Minibinder variants against a Streptomyces antibiotic biosynthesis monooxygenase

The target was an antibiotic biosynthesis monooxygenase from Streptomyces, possibly a single domain of the full protein. The modelled binding site spanned helices, strands and neighbouring loops.

Target sequence: MTGRHTGPIVLVARMKARPGKEQELWDALPALVSATRQEDGCLTYVPHEGLDDPGLLVMHEVWQSEEHLRAHSASAHLRAFAERVATLTVNGIEIERLAEIEL

Starting minibinder, 83 residues: SNAEDDRERRRLKEEFNELVIELFDLIEKYANEEEKKEYDAVIGDLQFHVALHKNGEDGIEIISEAIERLREMIREVLRLARR

Here is the predicted structure of the unmutated complex.
């Protein structure tokens, strides 16, 4: 098990709205964010828009553990959002999985 | 992963994204609203699964399987174009 991460998991999830679909993507966020923030182990869940690219959506997420992230990935509210992402974004979702460097 | 695996993951992700765009175009042209909802759900699930796991230990296999699923769906939608 050498190298297995056991602390909080940080995600940066990037999505680019298709031209003309920006408002529709934004409109899907309140339900997703509200439900996700109620999940056990959701420490941070904050959507951001690009300051230099208004169609860019970046979700900053922190999950207490891999188990909590797995539960999130199977949730009804994420599945509902995923259906919207397929038609609303240029290249789907790009995710970086990160761990904080402790200093 | 080694440098060759990282290059393969990138190549496969690019192919995956291109197929998603192609499939989306075909669905818009040939599928009715009910069929579109069904395809959109499957495509969304594939996009999240690939995005979450592409850099993990099984990423190459996961992307490859997702690509095959997209190719099957493209064939299905092309059959709709013939009705």
């Amino acid at each position: 098990m050498t190298g297995r991460h056991t602390g909080p998991i940080v995600l940066v999830a990037r999505m680019k709205a298709r031209p003309g679909k920006e408002q529709e993507l934004w409109d899907a966020l309140p339900a997703l964010v509200s439900a996700t923030r109620q999940e056990d182990g959701c420490l941070t869940y904050v959507p951001h828009e690009g300051l230099d690219d208004p169609g860019l959506l970046v979700m900053h997420e922190v999950w207490q553990s891999e188990e909590h992230l797995r539960a999130h990935s199977a949730s009804a509210h994420l599945r509902a959002f995923a259906e919207r992402v397929a038609t609303l974004t240029v290249n789907g979702i790009e995710i970086e999985r990160l761990a904080e460097i402790e200093l | 992963s080694n440098a060759e695996d990282d290059r393969e993951r990138r190549r496969l992700k690019e192919e995956f994204n291109e197929l998603v765009i192609e499939l989306f175009d075909l669905i818009e042209k040939y599928a009715n609203e009910e069929e579109k909802k069904e395809y959109d759900a499957v495509i969304g699930d594939l996009q999240f699964h690939v995005a979450l796991h592409k850099n993990g230990e099984d990423g190459i296999e996961i992307i490859s399987e997702a690509i095959e699923r997209l190719r099957e769906m493209i064939r299905e939608v092309l059959r709709l174009a013939r009705r």

Both the structures and the direction of each change in binding came from computation, and neither was checked by measurement. Each candidate was made from, and compared with, the best design up to that point, called the parent sequence. Substitutions always refer to the binder.

1. A51M, in the binder's second helix, ranked worse than the starting sequence. It exchanged a methyl group for a long, flexible, hydrophobic side chain. Neither version could be placed reliably on the target, so there were no contacts to explain the difference. Alanine was kept.

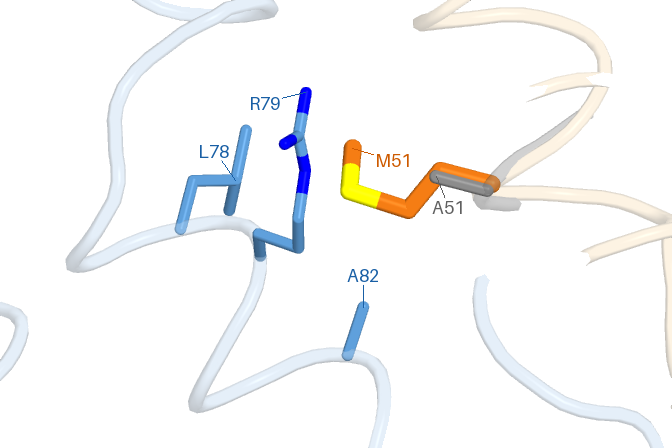
A51M near target L78, R79 and A82, with the old binder overlaid on the new pose, the old side chain in gray, the new one in orange and target residues in blue. These views use one predicted model apiece and draw its polar contacts as dashes; the description keeps to bonds found in a majority of the models.

2. K13R, in the first helix, gave a poorer predicted binder. Arginine preserved the positive charge but spread it over a broader, flatter group. The binding arrangement was uncertain with either residue, which left the cause of the decline unknown, and lysine stayed.

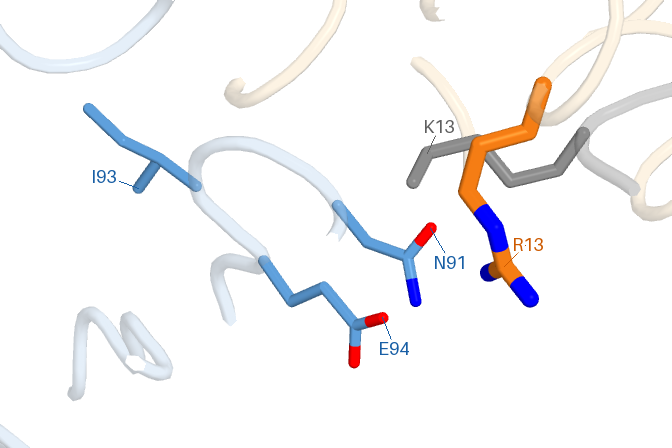
K13R shown with target N91, I93 and E94.

3. Q47N, in the second helix, was predicted to be harmless, ranking about level with the parent sequence. The side chain lost a methylene group and kept its polar amide. With no dependable model of either complex, nothing could be said about its contacts, and the substitution was not adopted.

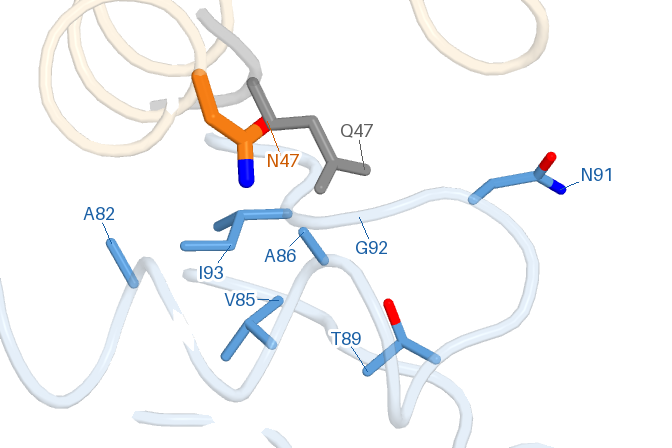
Q47N among target residues including V85, A86, N91, G92 and I93.

4. D45A, also in the second helix, was predicted to be helpful. The binder now took up a well-defined position on the target, in which A45 only grazed target A82. So light a contact seemed unlikely to account for the gain. More plausibly, it came from removing a carboxylate that was costly to bring against the target, or from alanine's greater tendency to form a helix. This candidate became the parent sequence.

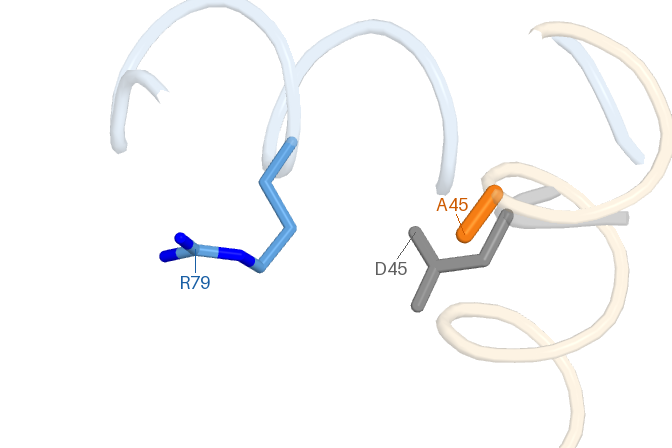
D45A shown with target R79.

5. H49Y left the ranking essentially unchanged. Neither histidine nor the larger tyrosine made a consistent contact with the target from this second-helix position. That suggested the side chain lay outside the working interface, where exchanging one aromatic ring for another mattered little. The parent sequence retained histidine.

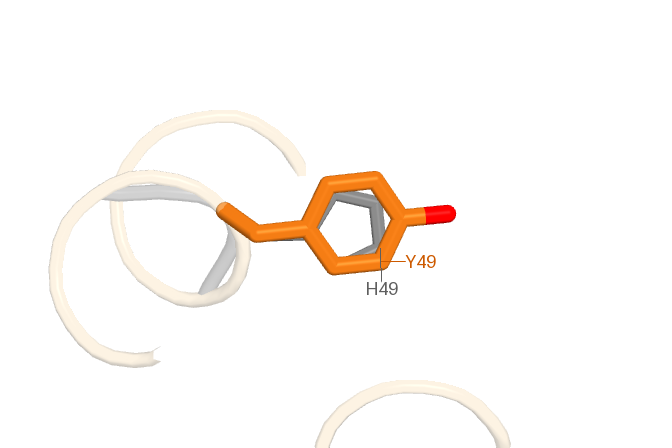
H49Y, with no target residue near enough to be drawn.

6. L52V ranked worse. In the parent sequence, this second-helix leucine rested against target L11 and I95, hydrophobic residues on the strands. With valine, the binder could no longer be positioned with confidence. Valine is also hydrophobic, but it is shorter and branches next to the backbone, so it probably could not reach the same surface. Leucine was kept.

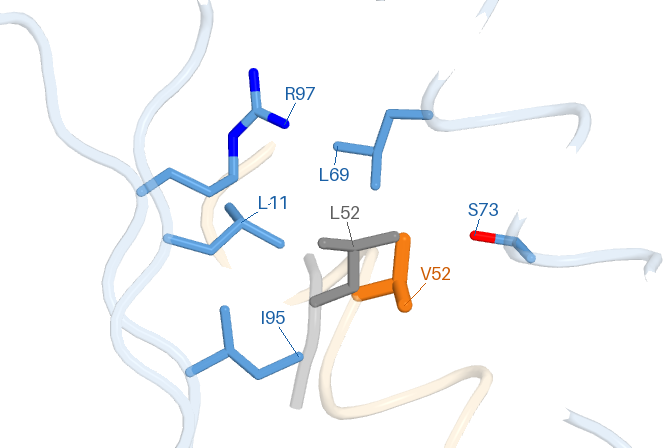
L52V beside target L11, L69, S73, I95 and R97.

7. F48Y produced a far better predicted binder. Phenylalanine, on the second helix, had lain against target L78 and I93, whereas tyrosine met target S73, L78 and I95, spanning the helical and strand parts of the site. The ring preserved hydrophobic packing, and the added hydroxyl may have suited the polar surroundings of target S73, although no hydrogen bond was identified. The substitution joined D45A in the parent sequence.

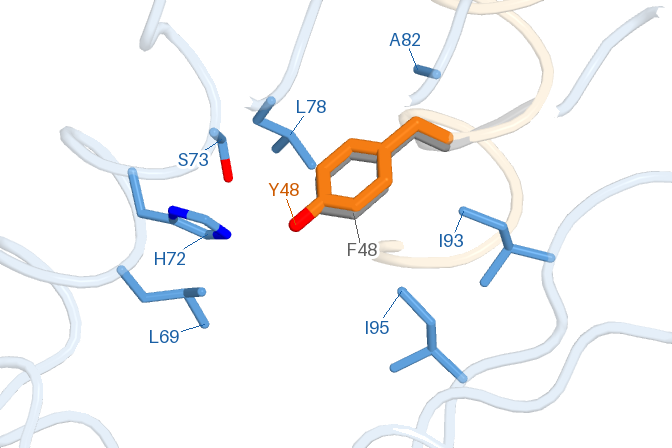
F48Y among target residues including S73, L78, I93 and I95.

8. K54N, in a binder loop, was predicted to be harmful. Lysine had formed a salt bridge with target E94, while the shorter, neutral asparagine found no lasting partner. Loss of the charge pair was the likely cause, suggesting that this acidic spot favored a long, positive side chain. K54 remained.

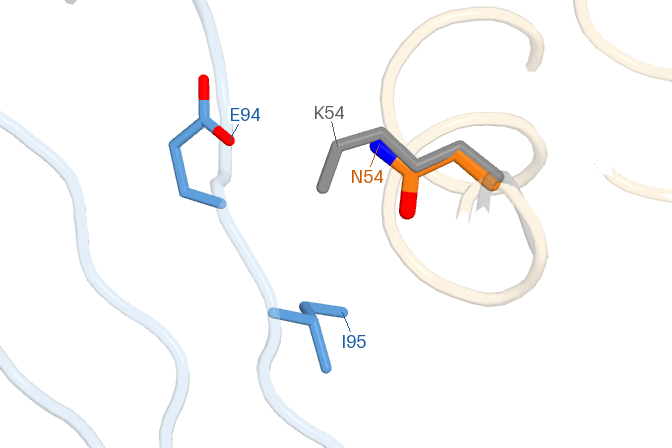
K54N next to target E94 and I95.

9. Q47L ranked far worse than the parent sequence. Glutamine had brushed target V85, A86, N91 and G92, where a helix gave way to a loop. Leucine settled against target A86, and elsewhere binder N17 lost its contact with target N91. A purely hydrophobic side chain may have been a poor match for the loop's polar groups and disturbed the neighbouring fit. The candidate was dropped.

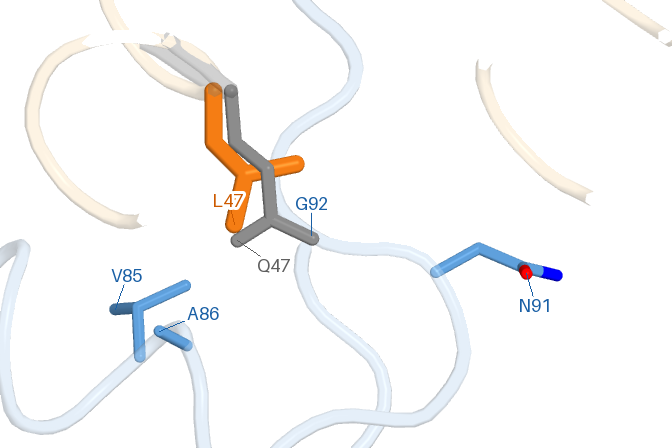
Q47L beside target V85, A86, N91 and G92.

10. Q47D was predicted to be neutral. In place of glutamine's light contacts, aspartate sat against target G92 and hydrogen-bonded to the backbone of target I93, while binder K13 gained a hydrogen bond to the backbone of target N91. However, binder A41 lost contact with target E83, and binder D40 pressed against that glutamate, bringing negative charges together. The gains and costs may have cancelled. Glutamine stayed, though the results with asparagine, aspartate and leucine together suggested that polarity mattered more here than length.

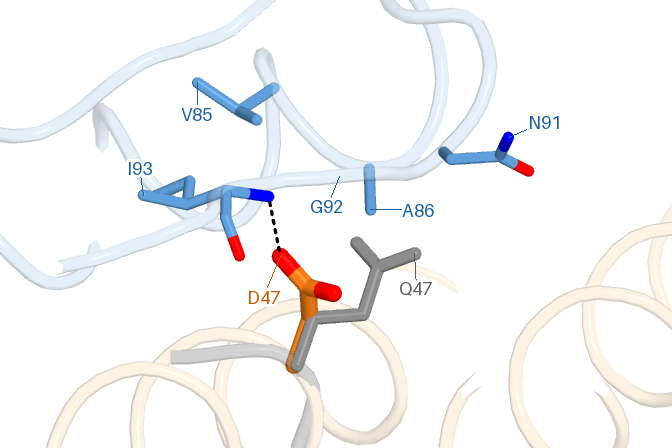
Q47D with target V85, A86, N91, G92 and I93.

11. With L52R, the candidate was a much poorer predicted binder. Leucine had been nestled against target L11, I95 and R97, and the arginine variant had no trustworthy placement. A charged group would probably be costly to bury on that largely hydrophobic patch, and might also be repelled by target R97. Taken with the valine result, this pointed to a need for both reach and nonpolar character, and leucine was retained.

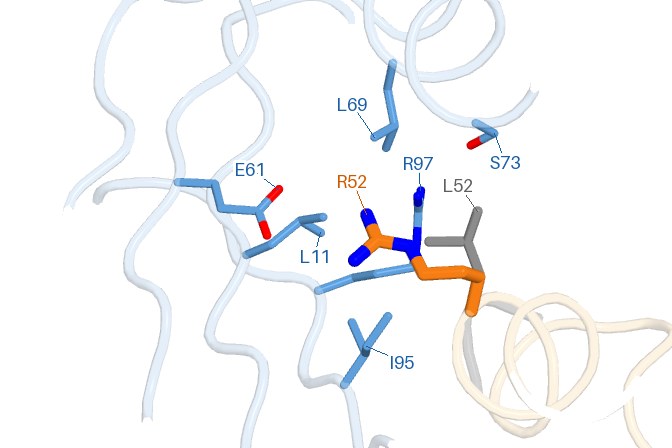
L52R overlaid on the parent sequence's pose, near target residues including L11, I95 and R97.

12. N17E, in the first helix, was predicted to be very harmful. Asparagine had lain against target N91, but glutamate instead put a negative charge near target E94, the salt-bridge partner of binder K54. Farther along the helix, binder F24 lost its contact with target T87. Repulsion between the carboxylates was a plausible cause and may have shifted how the helix sat. The substitution was discarded.

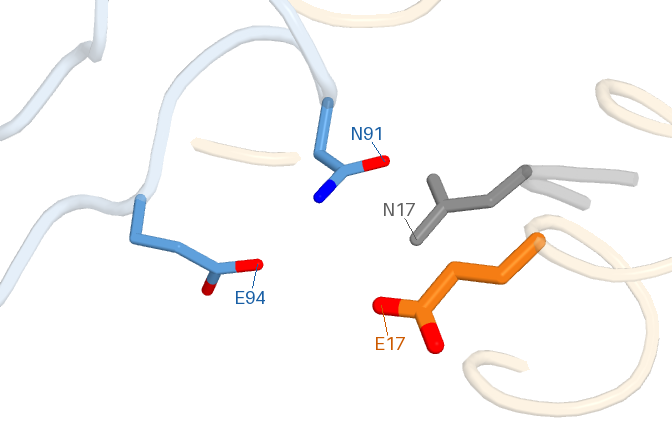
N17E near target N91 and E94.

13. D40I, in the second helix, ranked better. Both aspartate and isoleucine leaned on target T87, and the gain came even though binder L52 lost contact with target R97. Isoleucine probably offered a better surface to the threonine's methyl group, and it also removed a negative charge from the vicinity of target E83. The contacts did not separate these explanations. D40I was carried forward with D45A and F48Y.

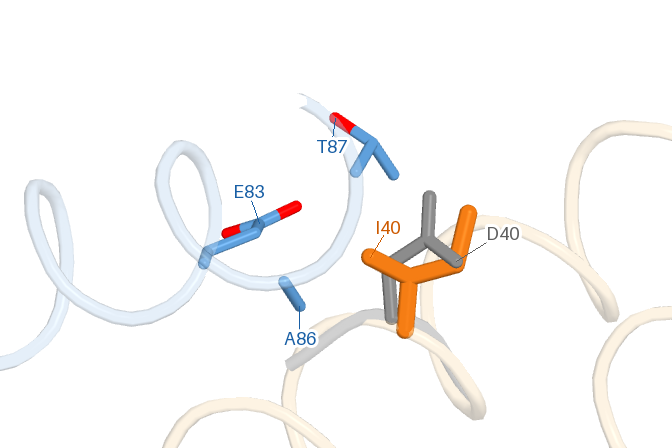
D40I beside target E83, A86 and T87.

14. V20A+I21Q+F24L, all in the first helix, gave a better predicted binder. Position 20 had no persistent contact with the target before or after. Q21 formed a hydrogen bond to target R18, where isoleucine had lacked a regular partner. F24 had rested on target A86 and T87, whereas the smaller leucine only skimmed those residues and target R18. On the second helix, binder I40, I43 and L52 picked up packing against target E83, A86 and R97, respectively. The new polar link may have helped, as may a slimmer first helix that let the second settle differently, but no substitution could be credited alone. All three entered the parent sequence.

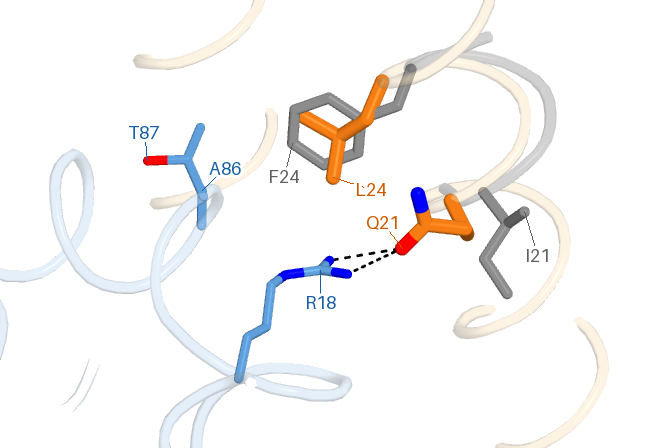
I21Q and F24L with target R18, A86 and T87.

15. A51V ranked much worse. Alanine had fitted against target I93 and I95, while valine met target E94 and I95. Binder Y48 shifted from target I95 to I93, the strand residue that phenylalanine had used. Binder I40 and I43 also lost their packing on target E83 and A86, although binder A41 gained contact with target E83. The extra bulk apparently displaced the helix along much of its length, so alanine was kept.

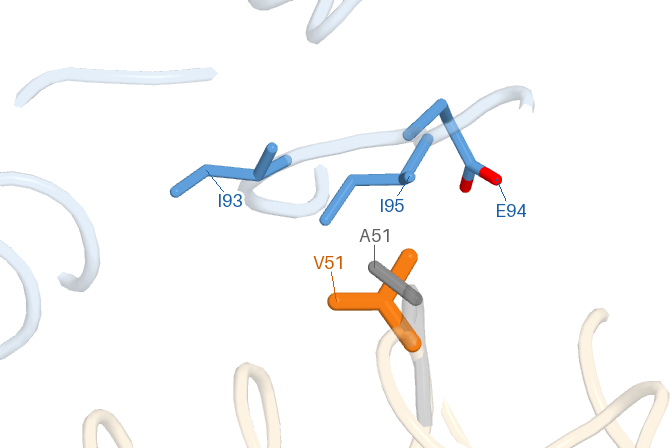
A51V against target I93, E94 and I95.

16. L24V was a poorer predicted binder than the parent sequence. Leucine had made glancing contact with target R18, A86 and T87. Valine kept the first two but fell short of T87, and binder A41 came against target E83. Shorter reach or valine's weaker preference for helices could have been responsible, though such faint contacts offered no firm explanation. L24 stayed.

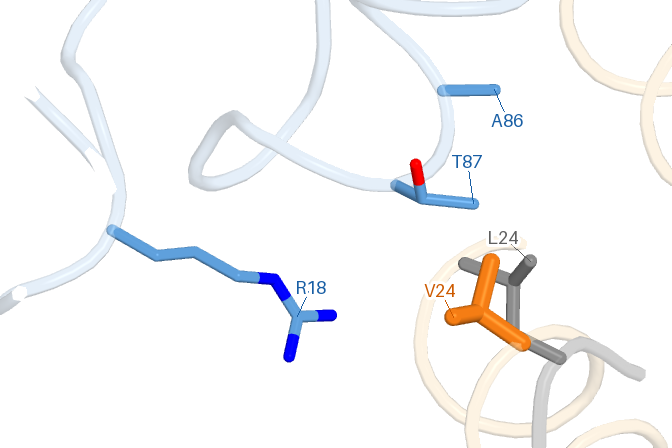
L24V near target R18, A86 and T87.

17. A51L was predicted to be strongly harmful. Alanine's close fit against target I93 and I95 gave way to a complex that could not be modelled reliably. Methionine, valine and leucine differ in shape, yet each ranked below alanine, which suggested that the helix passed too near the target strand to admit a larger side chain. The parent sequence was unchanged.

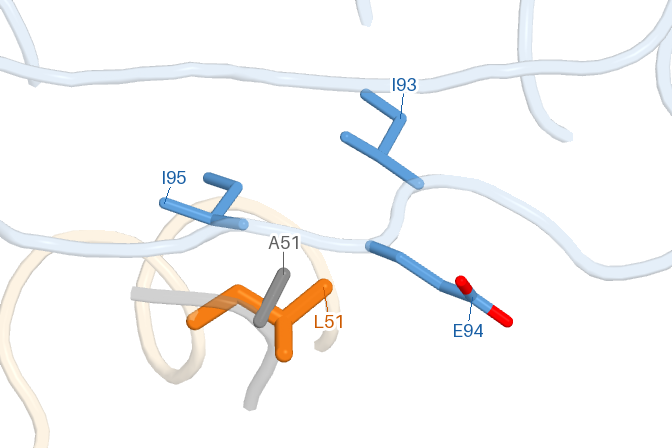
A51L shown with target I93, E94 and I95.

The best design overall was candidate 14, which carried V20A+I21Q+F24L+D40I+D45A+F48Y. It ranked far better than the starting sequence, and its interface was predicted with confidence.

Final sequence: SNAEDDRERRRLKEEFNELAQELLDLIEKYANEEEKKEYIAVIGALQYHVALHKNGEDGIEIISEAIERLREMIREVLRLARR

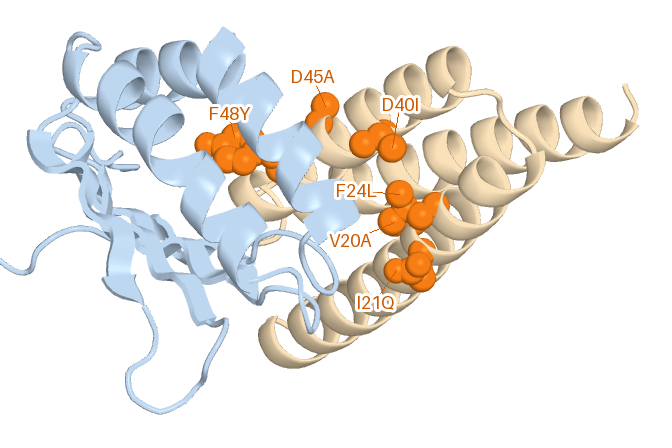
The whole final complex, with the target in pale blue, the binder in pale orange and the side chains that differ from the start as orange spheres.

The predictions favored an interface built on the binder's second helix. At its centre were tyrosine at position 48, against target S73, L78 and I95; a small alanine at 51, against target I93 and I95; and a longer, nonpolar leucine at 52, against target L11, I95 and R97. Isoleucines at 40 and 43 extended the packing to target E83, A86 and T87. Position 45 preferred alanine to aspartate, and position 47 accepted each polar residue tried.

Around that centre, the favored contacts were mostly polar. Binder K13 and K54 formed salt bridges with target E94, the neutral amide of binder N17 lay against target N91, and binder Q21 hydrogen-bonded to target R18. The predictions argued against enlarging binder position 51, placing valine or arginine at 52, putting leucine at 47 or valine at 24, and removing the positive charge at 54. They also disfavored acidic side chains at 17 and 40, near the target's own E94 and E83.